# A nanobody against a bleomycin resistance protein

The target is a bacterial bleomycin resistance protein, or possibly one domain of it.

Target sequence: MPSSPLVPELYVSEIGRSRRFYTGVLGFALLYDRPEERFAYLVREGAALMLEQPADPARTWLAGPLEPPYGRGVNLQIAAADLGPLHAAVLAAGAPLLLPLEERWYRRDSLLLGQRQFVVQDPDGYLLRFCQDLGSRPAPDGGG

Starting nanobody sequence: EVQLVESGGGLVQAGGSLRLSCVASGITVRDYWIAWYRQPPGNERDWVATIFFRTINYADSVKGRFTVSRDNAKNTLYLQMNSLEPEDTATYYCWDWNNDIWGQGTLVTVSS

Backbone model:
């Protein structure tokens, strides 16, 4: 079973809805679940996260009242090898895009480093920032 | 039970404006991912706009001409359509992604 050193657990308002979004729109795979605890462990290209619809107040760890949109102040950056198909699926679903797809090239010494990203909201409002590394290319030579 | 009811459609001249309403029951428009779609005669449904909390997205074909808003007290979404073109002729629907519920639609006809 793959192990990740950091696995966020997202409390969700309805587990079936969230599973449909993450698997059907975002392309996560269900690694395993515990239906009796309304819990799912999801993976995509090495990234992992957990979804849980709270049932037992004694086993629900909240820092305060859980009010929509959930996850205020957090965005989860998730690497993706190719944003093209993922972004197309997000658009086809009409999913809420907080940050539309953008491409940026940043100078680092003699290189320009490229990335694409967008931010989509899940059904409870959690922010998912998908990023694609576009690699590097030579920076323009200033001639001296 | 979740219901969405669209209204405000009609016949309008090209260049004109129209405001559609989508009244919701069984959900709150503030907290739910709701979208406007349209179906031109004889064609598939096309996505028009999405609203969810502070996030609003528009299809390229309507950006700058259409505006989505909501009135939480009336549990109603609005689609303000300006600078209408004959290609905007369609039945307009609102859709609740969570419950997969569509309204009955409201017909918009834009004459040249």
């Amino acid at each position: 079973m793959p192990s990740s050193p950091l696995v966020p657990e997202l409390y969700v308002s309805e587990i079936g809805r969230s599973r449909r979004f993450y698997t059907g729109v975002l392309g996560f795979a269900l690694l395993y679940d515990r239906p009796e605890e309304r819990f799912a462990y999801l993976v995509r290209e090495g990234a992992a996260l957990m979804l849980e619809q709270p049932a037992d107040p004694a086993r629900t760890w909240l820092a305060g009242p859980l009010e929509p949109p959930y996850g205020r102040g957090v965005n989860l950056q998730i690497a993706a090898a190719d944003l093209g198909p993922l972004h197309a699926a997000v658009l086809a679903a009409g999913a809420p895009l907080l940050l539309p797809l953008e491409e940026r090239w940043y100078r680092r010494d003699s290189l320009l480093l490229g990335q694409r990203q967008f931010v989509v909201q899940d059904p409870d409002g959690y922010l998912l920032r998908f990023c694609q590394d576009l690699g590097s290319r030579p920076a323009p030579d200033g001639g001296g | 039970e979740v219901q969405l009811v669209e209204s405000g459609g009609g016949l309008v001249q090209a260049g004109g404006s129209l405001r559609l309403s989508c009244v919701a029951s069984g959900i709150t428009v503030r907290d739910y991912w709701i979208a406007w779609y349209r179906q031109p005669p004889g064609n598939e449904r096309d996505w028009v706009a999405t609203i969810f909390f502070r996030t609003i997205n528009y299809a390229d074909s309507v950006k700058g001409r259409f505006t989505v808003s909501r009135d939480n007290a009336k549990n109603t979404l609005y689609l303000q359509m300006n600078s209408l073109e004959p290609e905007d002729t369609a039945t307009y629907y609102c859709w609740d992604w969570n419950n997969d519920i569509w309204g009955q639609g409201t017909l918009v006809t834009v004459s040249s």

Residues are numbered sequentially along each chain, not by an antibody convention. The site on the target combines helical residues (Arg17, Arg20, Phe21 and Ala93), strand residues (Gln121, Asp122 and Gly125) and loops (Pro68 and Pro69, Gly94 to Leu98, Pro123 and Asp124). It offers nonpolar rings, exposed backbone and some charge.

The starting nanobody meets this surface with all its CDR loops and with framework residue Trp47. Each candidate makes one change to the current lead, which is initially the starting design. Every structure here is computed, and every verdict on binding comes from a prediction rather than a measurement.

## 1. Arg30 to Ser

Changing Arg30 to Ser in CDR1 leaves predicted affinity essentially unchanged. Neither residue makes lasting contact with the target, so the long, charged side chain seems to contribute little. The current lead keeps arginine.

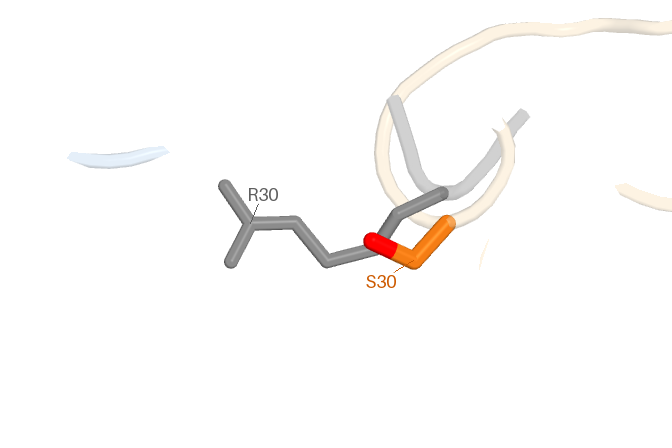
Arg30 to Ser, with the old side chain gray and the new one orange; target residues, blue in these close-ups, are too distant to appear here. In every panel, a dashed line is a polar contact in that particular model; a bond that most other predictions lack is treated as absent in the text.

## 2. Asn57 to Ile

With Asn57 changed to Ile in CDR2, predicted affinity decreases. Asparagine rests against the target's Leu97 and hydrogen bonds to its backbone. Isoleucine touches both Leu97 and Pro96 but has no polar group for that bond, and the added nonpolar contact apparently does not compensate. Asn57 stays.

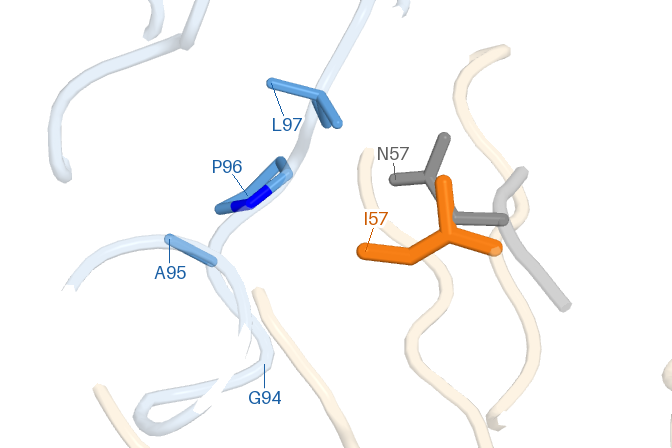
Asn57 to Ile, beside target residues Gly94 through Leu97.

## 3. Phe52 to Tyr

Predicted affinity decreases when Phe52, also in CDR2, becomes Tyr. Both rings lie against the target's Pro96, Gln121, Pro123 and Gly125, and tyrosine adds hydrogen bonds to the backbone of Pro123 and Gly125. The contacts alone do not explain the loss, though the hydroxyl may crowd the site or be costly to remove from water. The change is dropped.

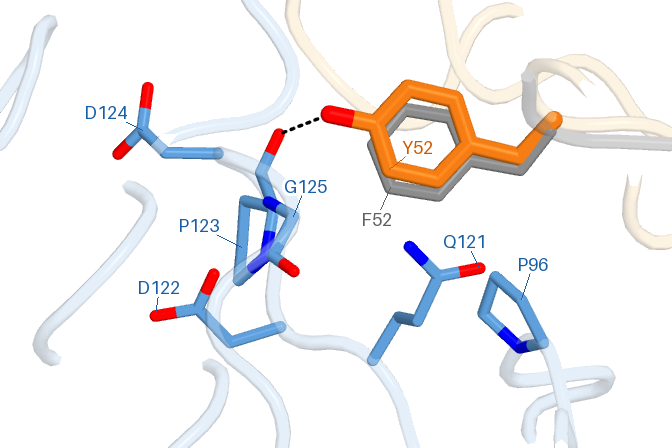
Phe52 to Tyr, with target residues Pro96 and Gln121 through Gly125.

## 4. Phe53 to Ser

Replacing Phe53 with Ser in CDR2 decreases predicted affinity. The phenyl ring covers the target's Pro68 and Pro69, whereas serine reaches only Pro69. Proline rings make good partners for aromatic faces, and losing that pairing probably accounts for the result. Phenylalanine is retained.

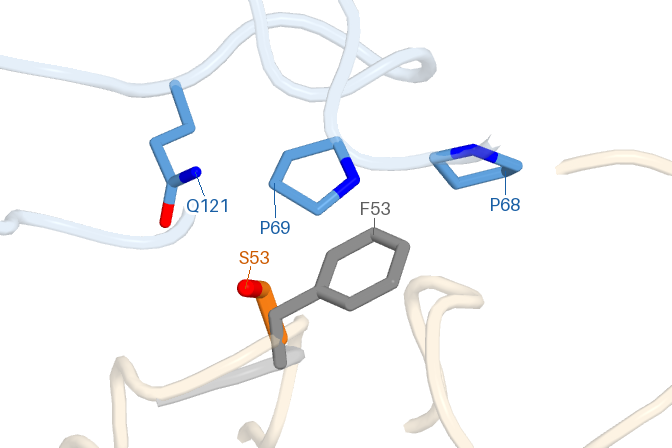
Phe53 to Ser, near the target's Pro68, Pro69 and Gln121.

## 5. Trp33 to Lys

When Trp33 in CDR1 becomes Lys, predicted affinity decreases sharply. Tryptophan spans the target's Phe21, Gly94, Ala95 and Pro96 and hydrogen bonds to the Gly94 backbone. The lysine candidate cannot be placed reliably on the target, so its contacts are unknown. A flexible, charged chain is presumably a poor substitute for a broad ring on this nonpolar patch, and Trp33 remains.

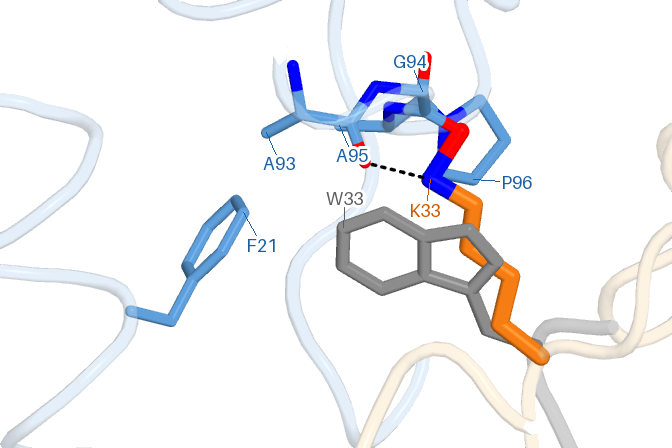
Trp33 to Lys, with target residues Phe21 and Ala93 through Pro96.

## 6. Asn99 to Asp

Changing Asn99 to Asp in CDR3 increases predicted affinity. Asparagine has no persistent partner on the target, but aspartate forms a salt bridge with the target's Arg17. The two side chains are nearly the same shape, which points to the new negative charge as the cause. This candidate becomes the current lead.

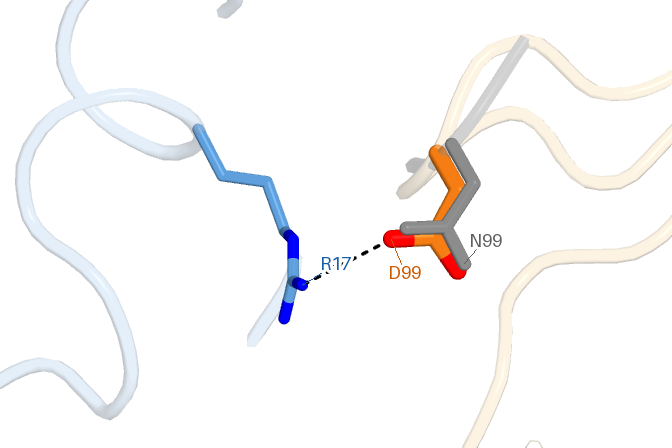
Asn99 to Asp, next to the target's Arg17.

## 7. Trp97 to Gln

With Gln in place of Trp97 in CDR3, predicted affinity decreases. Tryptophan lies against the target's Arg17, Phe21 and Pro123, and a backbone hydrogen bond links it to Arg20. Glutamine keeps only the Arg17 contact, suggesting that a large ring is needed to reach from the helix to Pro123. The current lead is unchanged.

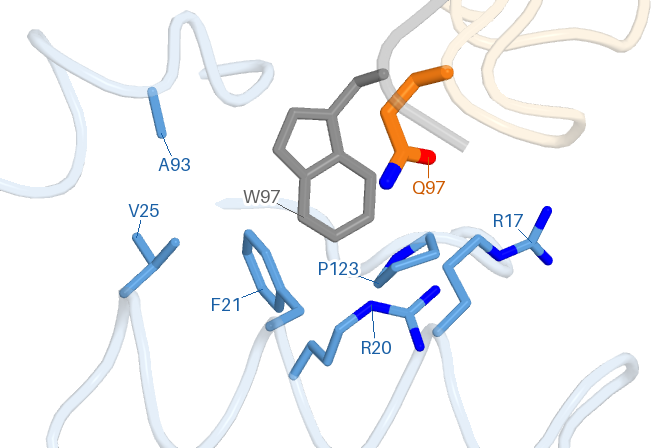
Trp97 to Gln, among target residues including Arg17, Arg20, Phe21 and Pro123.

## 8. Phe53 to Ala

Changing Phe53 to Ala brings a large decrease in predicted affinity. Like serine, alanine touches the target's Pro69 but loses Pro68, and a new contact between the binder's Phe52 and the target's Asp124 does not make up the loss. Both small residues thus argue for a large side chain here, although the contacts do not show why the drop is steeper with alanine. Phe53 stays.

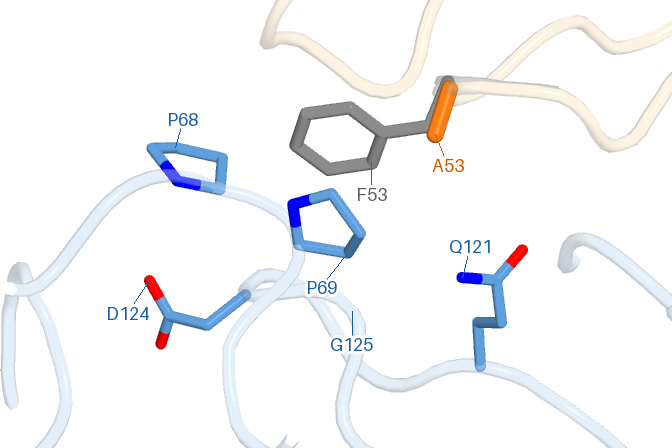
Phe53 to Ala, with the target's Pro68, Pro69, Gln121, Asp124 and Gly125.

## 9. Tyr32 to His

Predicted affinity increases when Tyr32 in CDR1 becomes His. Neither side chain holds a stable contact with the target, so the interface offers no direct explanation. An effect on the shape of the loop, next to the binder's Trp33, is possible but speculative. His32 joins Asp99 in the current lead.

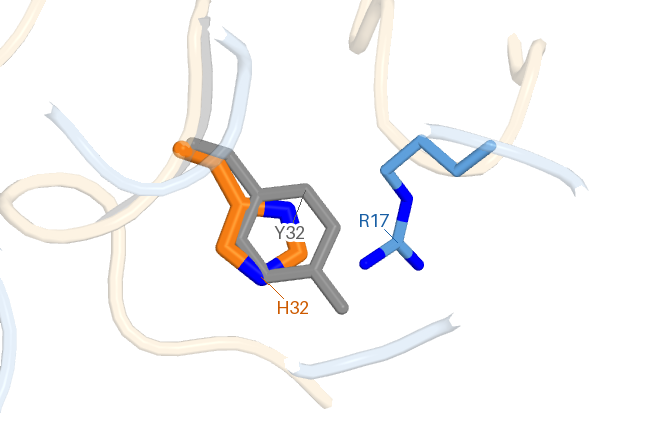
Tyr32 to His, shown with the target's Arg17.

## 10. Trp97 to Val

Substituting Val for Trp97 decreases predicted affinity. In the current lead, tryptophan contacts the target's Arg17, Arg20, Phe21 and Pro123, while valine only grazes Arg17. The binder's Asn98 gains a hydrogen bond to the target's Pro123 backbone, but its Asp99 loses the salt bridge and its Trp33 loses both packing and hydrogen bonding with the target's Gly94. The large ring may therefore help position other parts of the binder, and it is kept.

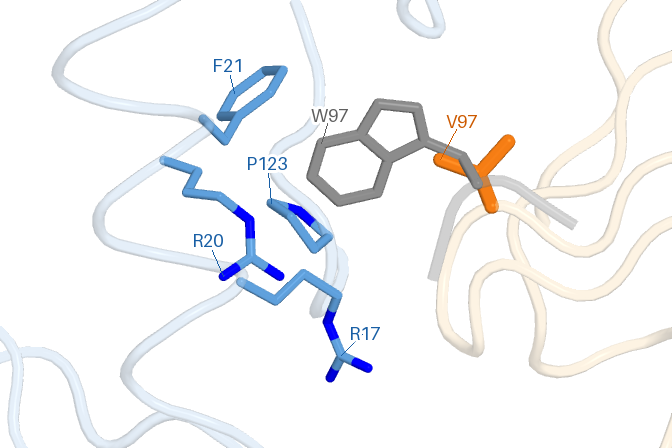
Trp97 to Val, with target residues Arg17, Arg20, Phe21 and Pro123.

## 11. Phe52 to Asp

On changing Phe52 to Asp, predicted affinity decreases steeply. The ring that lay against the target's Pro96, Gln121, Pro123 and Gly125 is gone, and the model finds no dependable arrangement for the complex. A carboxylate probably suits neither the prolines nor the target's nearby Asp122 and Asp124. The candidate is set aside.

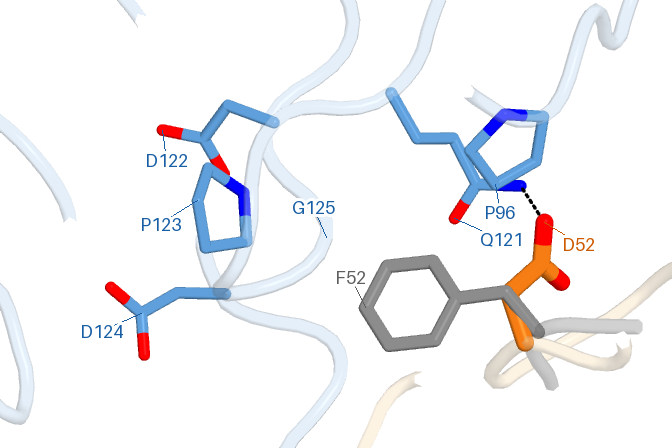
Phe52 to Asp, beside the target's Pro96 and Gln121 through Gly125.

## 12. Phe52 to Leu

Replacing Phe52 with Leu increases predicted affinity. Leucine keeps the contacts with the target's Pro96, Gln121 and Pro123 but gives up Gly125, while the binder's Phe53 now reaches both Gly125 and Asp124. The gain comes despite the loss of the hydrogen bond from the binder's Trp33 to the target's Gly94.

Taken with tyrosine and aspartate, this suggests that the position prefers a purely nonpolar side chain, and that a smaller one lets the neighboring ring settle closer. Leu52 is carried forward with His32 and Asp99.

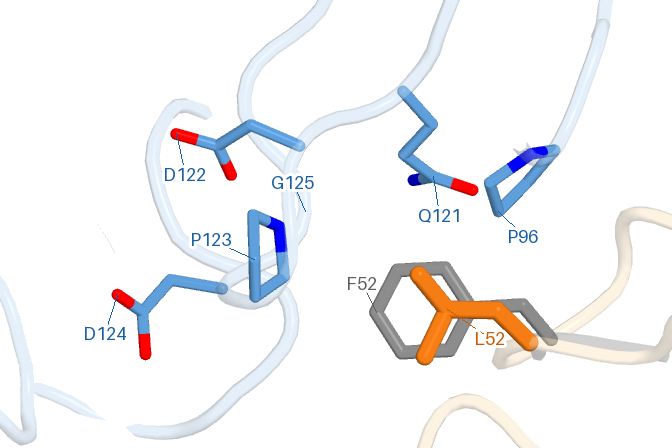
Phe52 to Leu, with Pro96 and Gln121 through Gly125 of the target.

## 13. Thr50 to Ser

Trimming Thr50 to Ser in CDR2 decreases predicted affinity. Both residues hydrogen bond to the backbone of the target's Gly94, but only threonine also presses against Pro96. Its methyl group seems to supply useful packing, and the current lead keeps it.

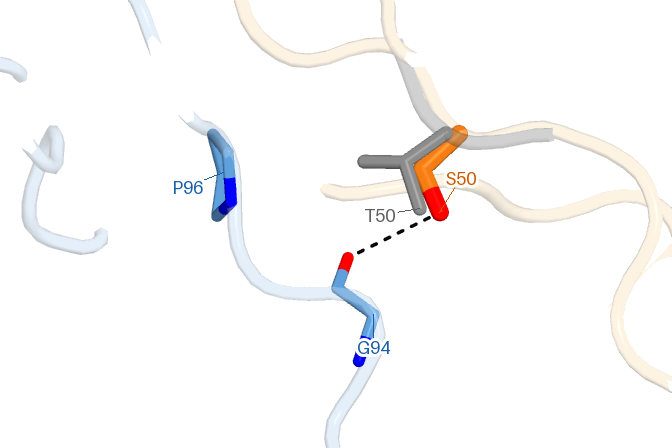
Thr50 to Ser, next to the target's Gly94 and Pro96.

## 14. Asn57 to Glu

Predicted affinity decreases with Glu in place of Asn57. Glutamate preserves both the packing against the target's Leu97 and a hydrogen bond to its backbone, so the contacts give no clear reason. Together with isoleucine, the result hints that a short, neutral, polar side chain fits best. Asparagine is retained.

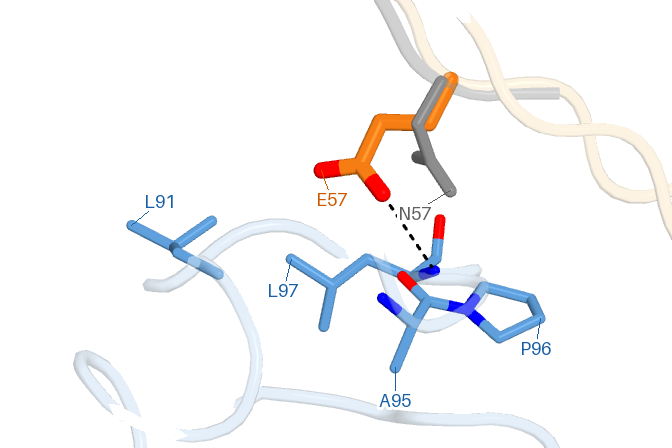
Asn57 to Glu, with target residues Leu91, Ala95, Pro96 and Leu97.

## 15. Thr50 to Ile

When Thr50 becomes Ile, predicted affinity decreases markedly. Isoleucine touches the target's Gly94 and Pro96 but cannot hydrogen bond to the Gly94 backbone, and may leave it covered without a polar partner. Serine keeps the bond and isoleucine the packing, but only threonine provides both. Thr50 stays.

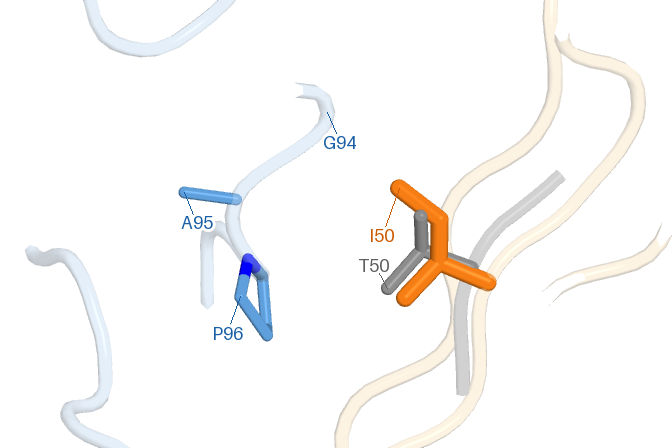
Thr50 to Ile, against the target's Gly94, Ala95 and Pro96.

## 16. Trp97 to Glu

Changing Trp97 to Glu causes a large decrease in predicted affinity. Although the target's Arg17 and Arg20 might seem to invite an acid, glutamate merely brushes Arg17. The contacts with Arg20, Phe21 and Pro123 disappear, as does the salt bridge from the binder's Asp99. As with glutamine and valine, the missing ring is the likely cause, and tryptophan remains.

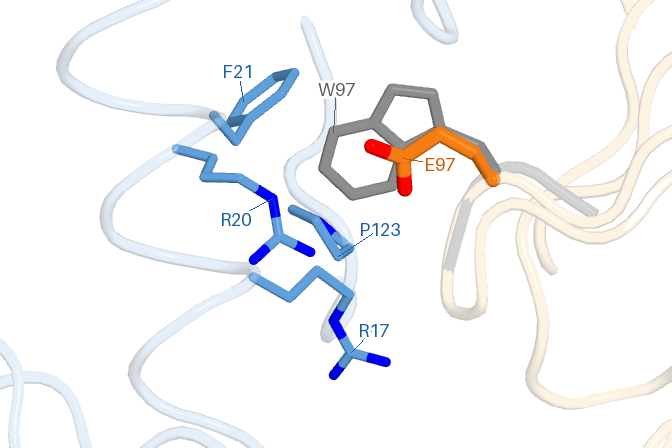
Trp97 to Glu, shown with the target's Arg17, Arg20, Phe21 and Pro123.

## 17. Asn98 to Tyr

With Asn98 changed to Tyr in CDR3, predicted affinity decreases. Asparagine rests on the target's Arg17 and makes backbone hydrogen bonds with Arg17 and Arg20. Tyrosine keeps the Arg17 packing and the Arg20 bond, and adds both packing and a hydrogen bond at Pro123, but the Arg17 bond is lost. The bulkier residue may shift the loop, and the change is not adopted.

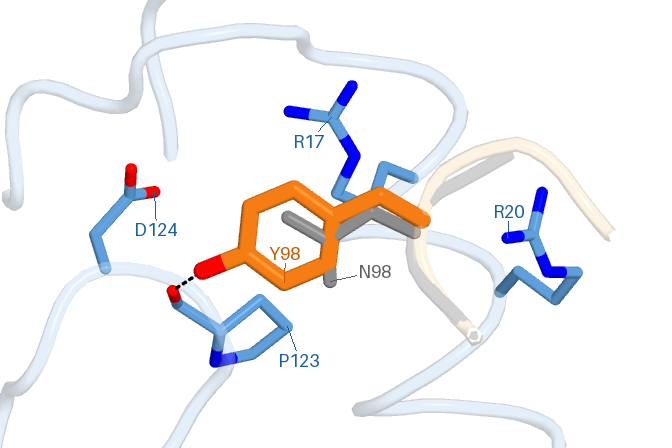
Asn98 to Tyr, with target residues Arg17, Arg20, Pro123 and Asp124.

## The resulting design

The best design is candidate 12, which combines Tyr32 to His, Phe52 to Leu and Asn99 to Asp. Its predicted affinity is far higher than that of the starting nanobody, and its interface is modelled with confidence.

Final sequence: EVQLVESGGGLVQAGGSLRLSCVASGITVRDHWIAWYRQPPGNERDWVATILFRTINYADSVKGRFTVSRDNAKNTLYLQMNSLEPEDTATYYCWDWNDDIWGQGTLVTVSS

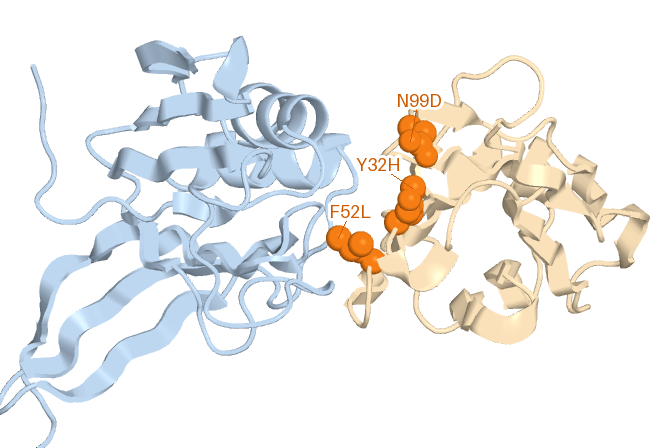
The whole final complex, with the target pale blue, the binder pale orange and the side chains that differ from the start as orange spheres.

## What this target wants from a binder

The predictions favor large rings over the target's nonpolar surfaces: the binder's Trp33 on Phe21 and the Gly94 to Pro96 loop, its Trp97 between the helix and Pro123, and its Phe53 on Pro68 and Pro69. At binder position 52 they prefer leucine, which is nonpolar but more compact than phenylalanine.

Small polar residues suit the exposed target backbone, with the binder's Thr50 at Gly94 and its Asn57 at Leu97. In CDR3, Asn98 lies by the target's Arg17 and Arg20, and Asp99 supplies a negative charge for Arg17. Histidine is favored at binder position 32 for reasons the contacts do not reveal, while position 30 accepts serine as readily as arginine.

The predictions disfavor shrinking the rings at binder positions 53 and 97, placing lysine at 33 or an acid at 52, 57 or 97, and trading the hydrogen bonds at 50 and 57 for nonpolar bulk. They also disfavor tyrosine at 52 and 98, where new hydrogen bonds appear yet predicted affinity decreases.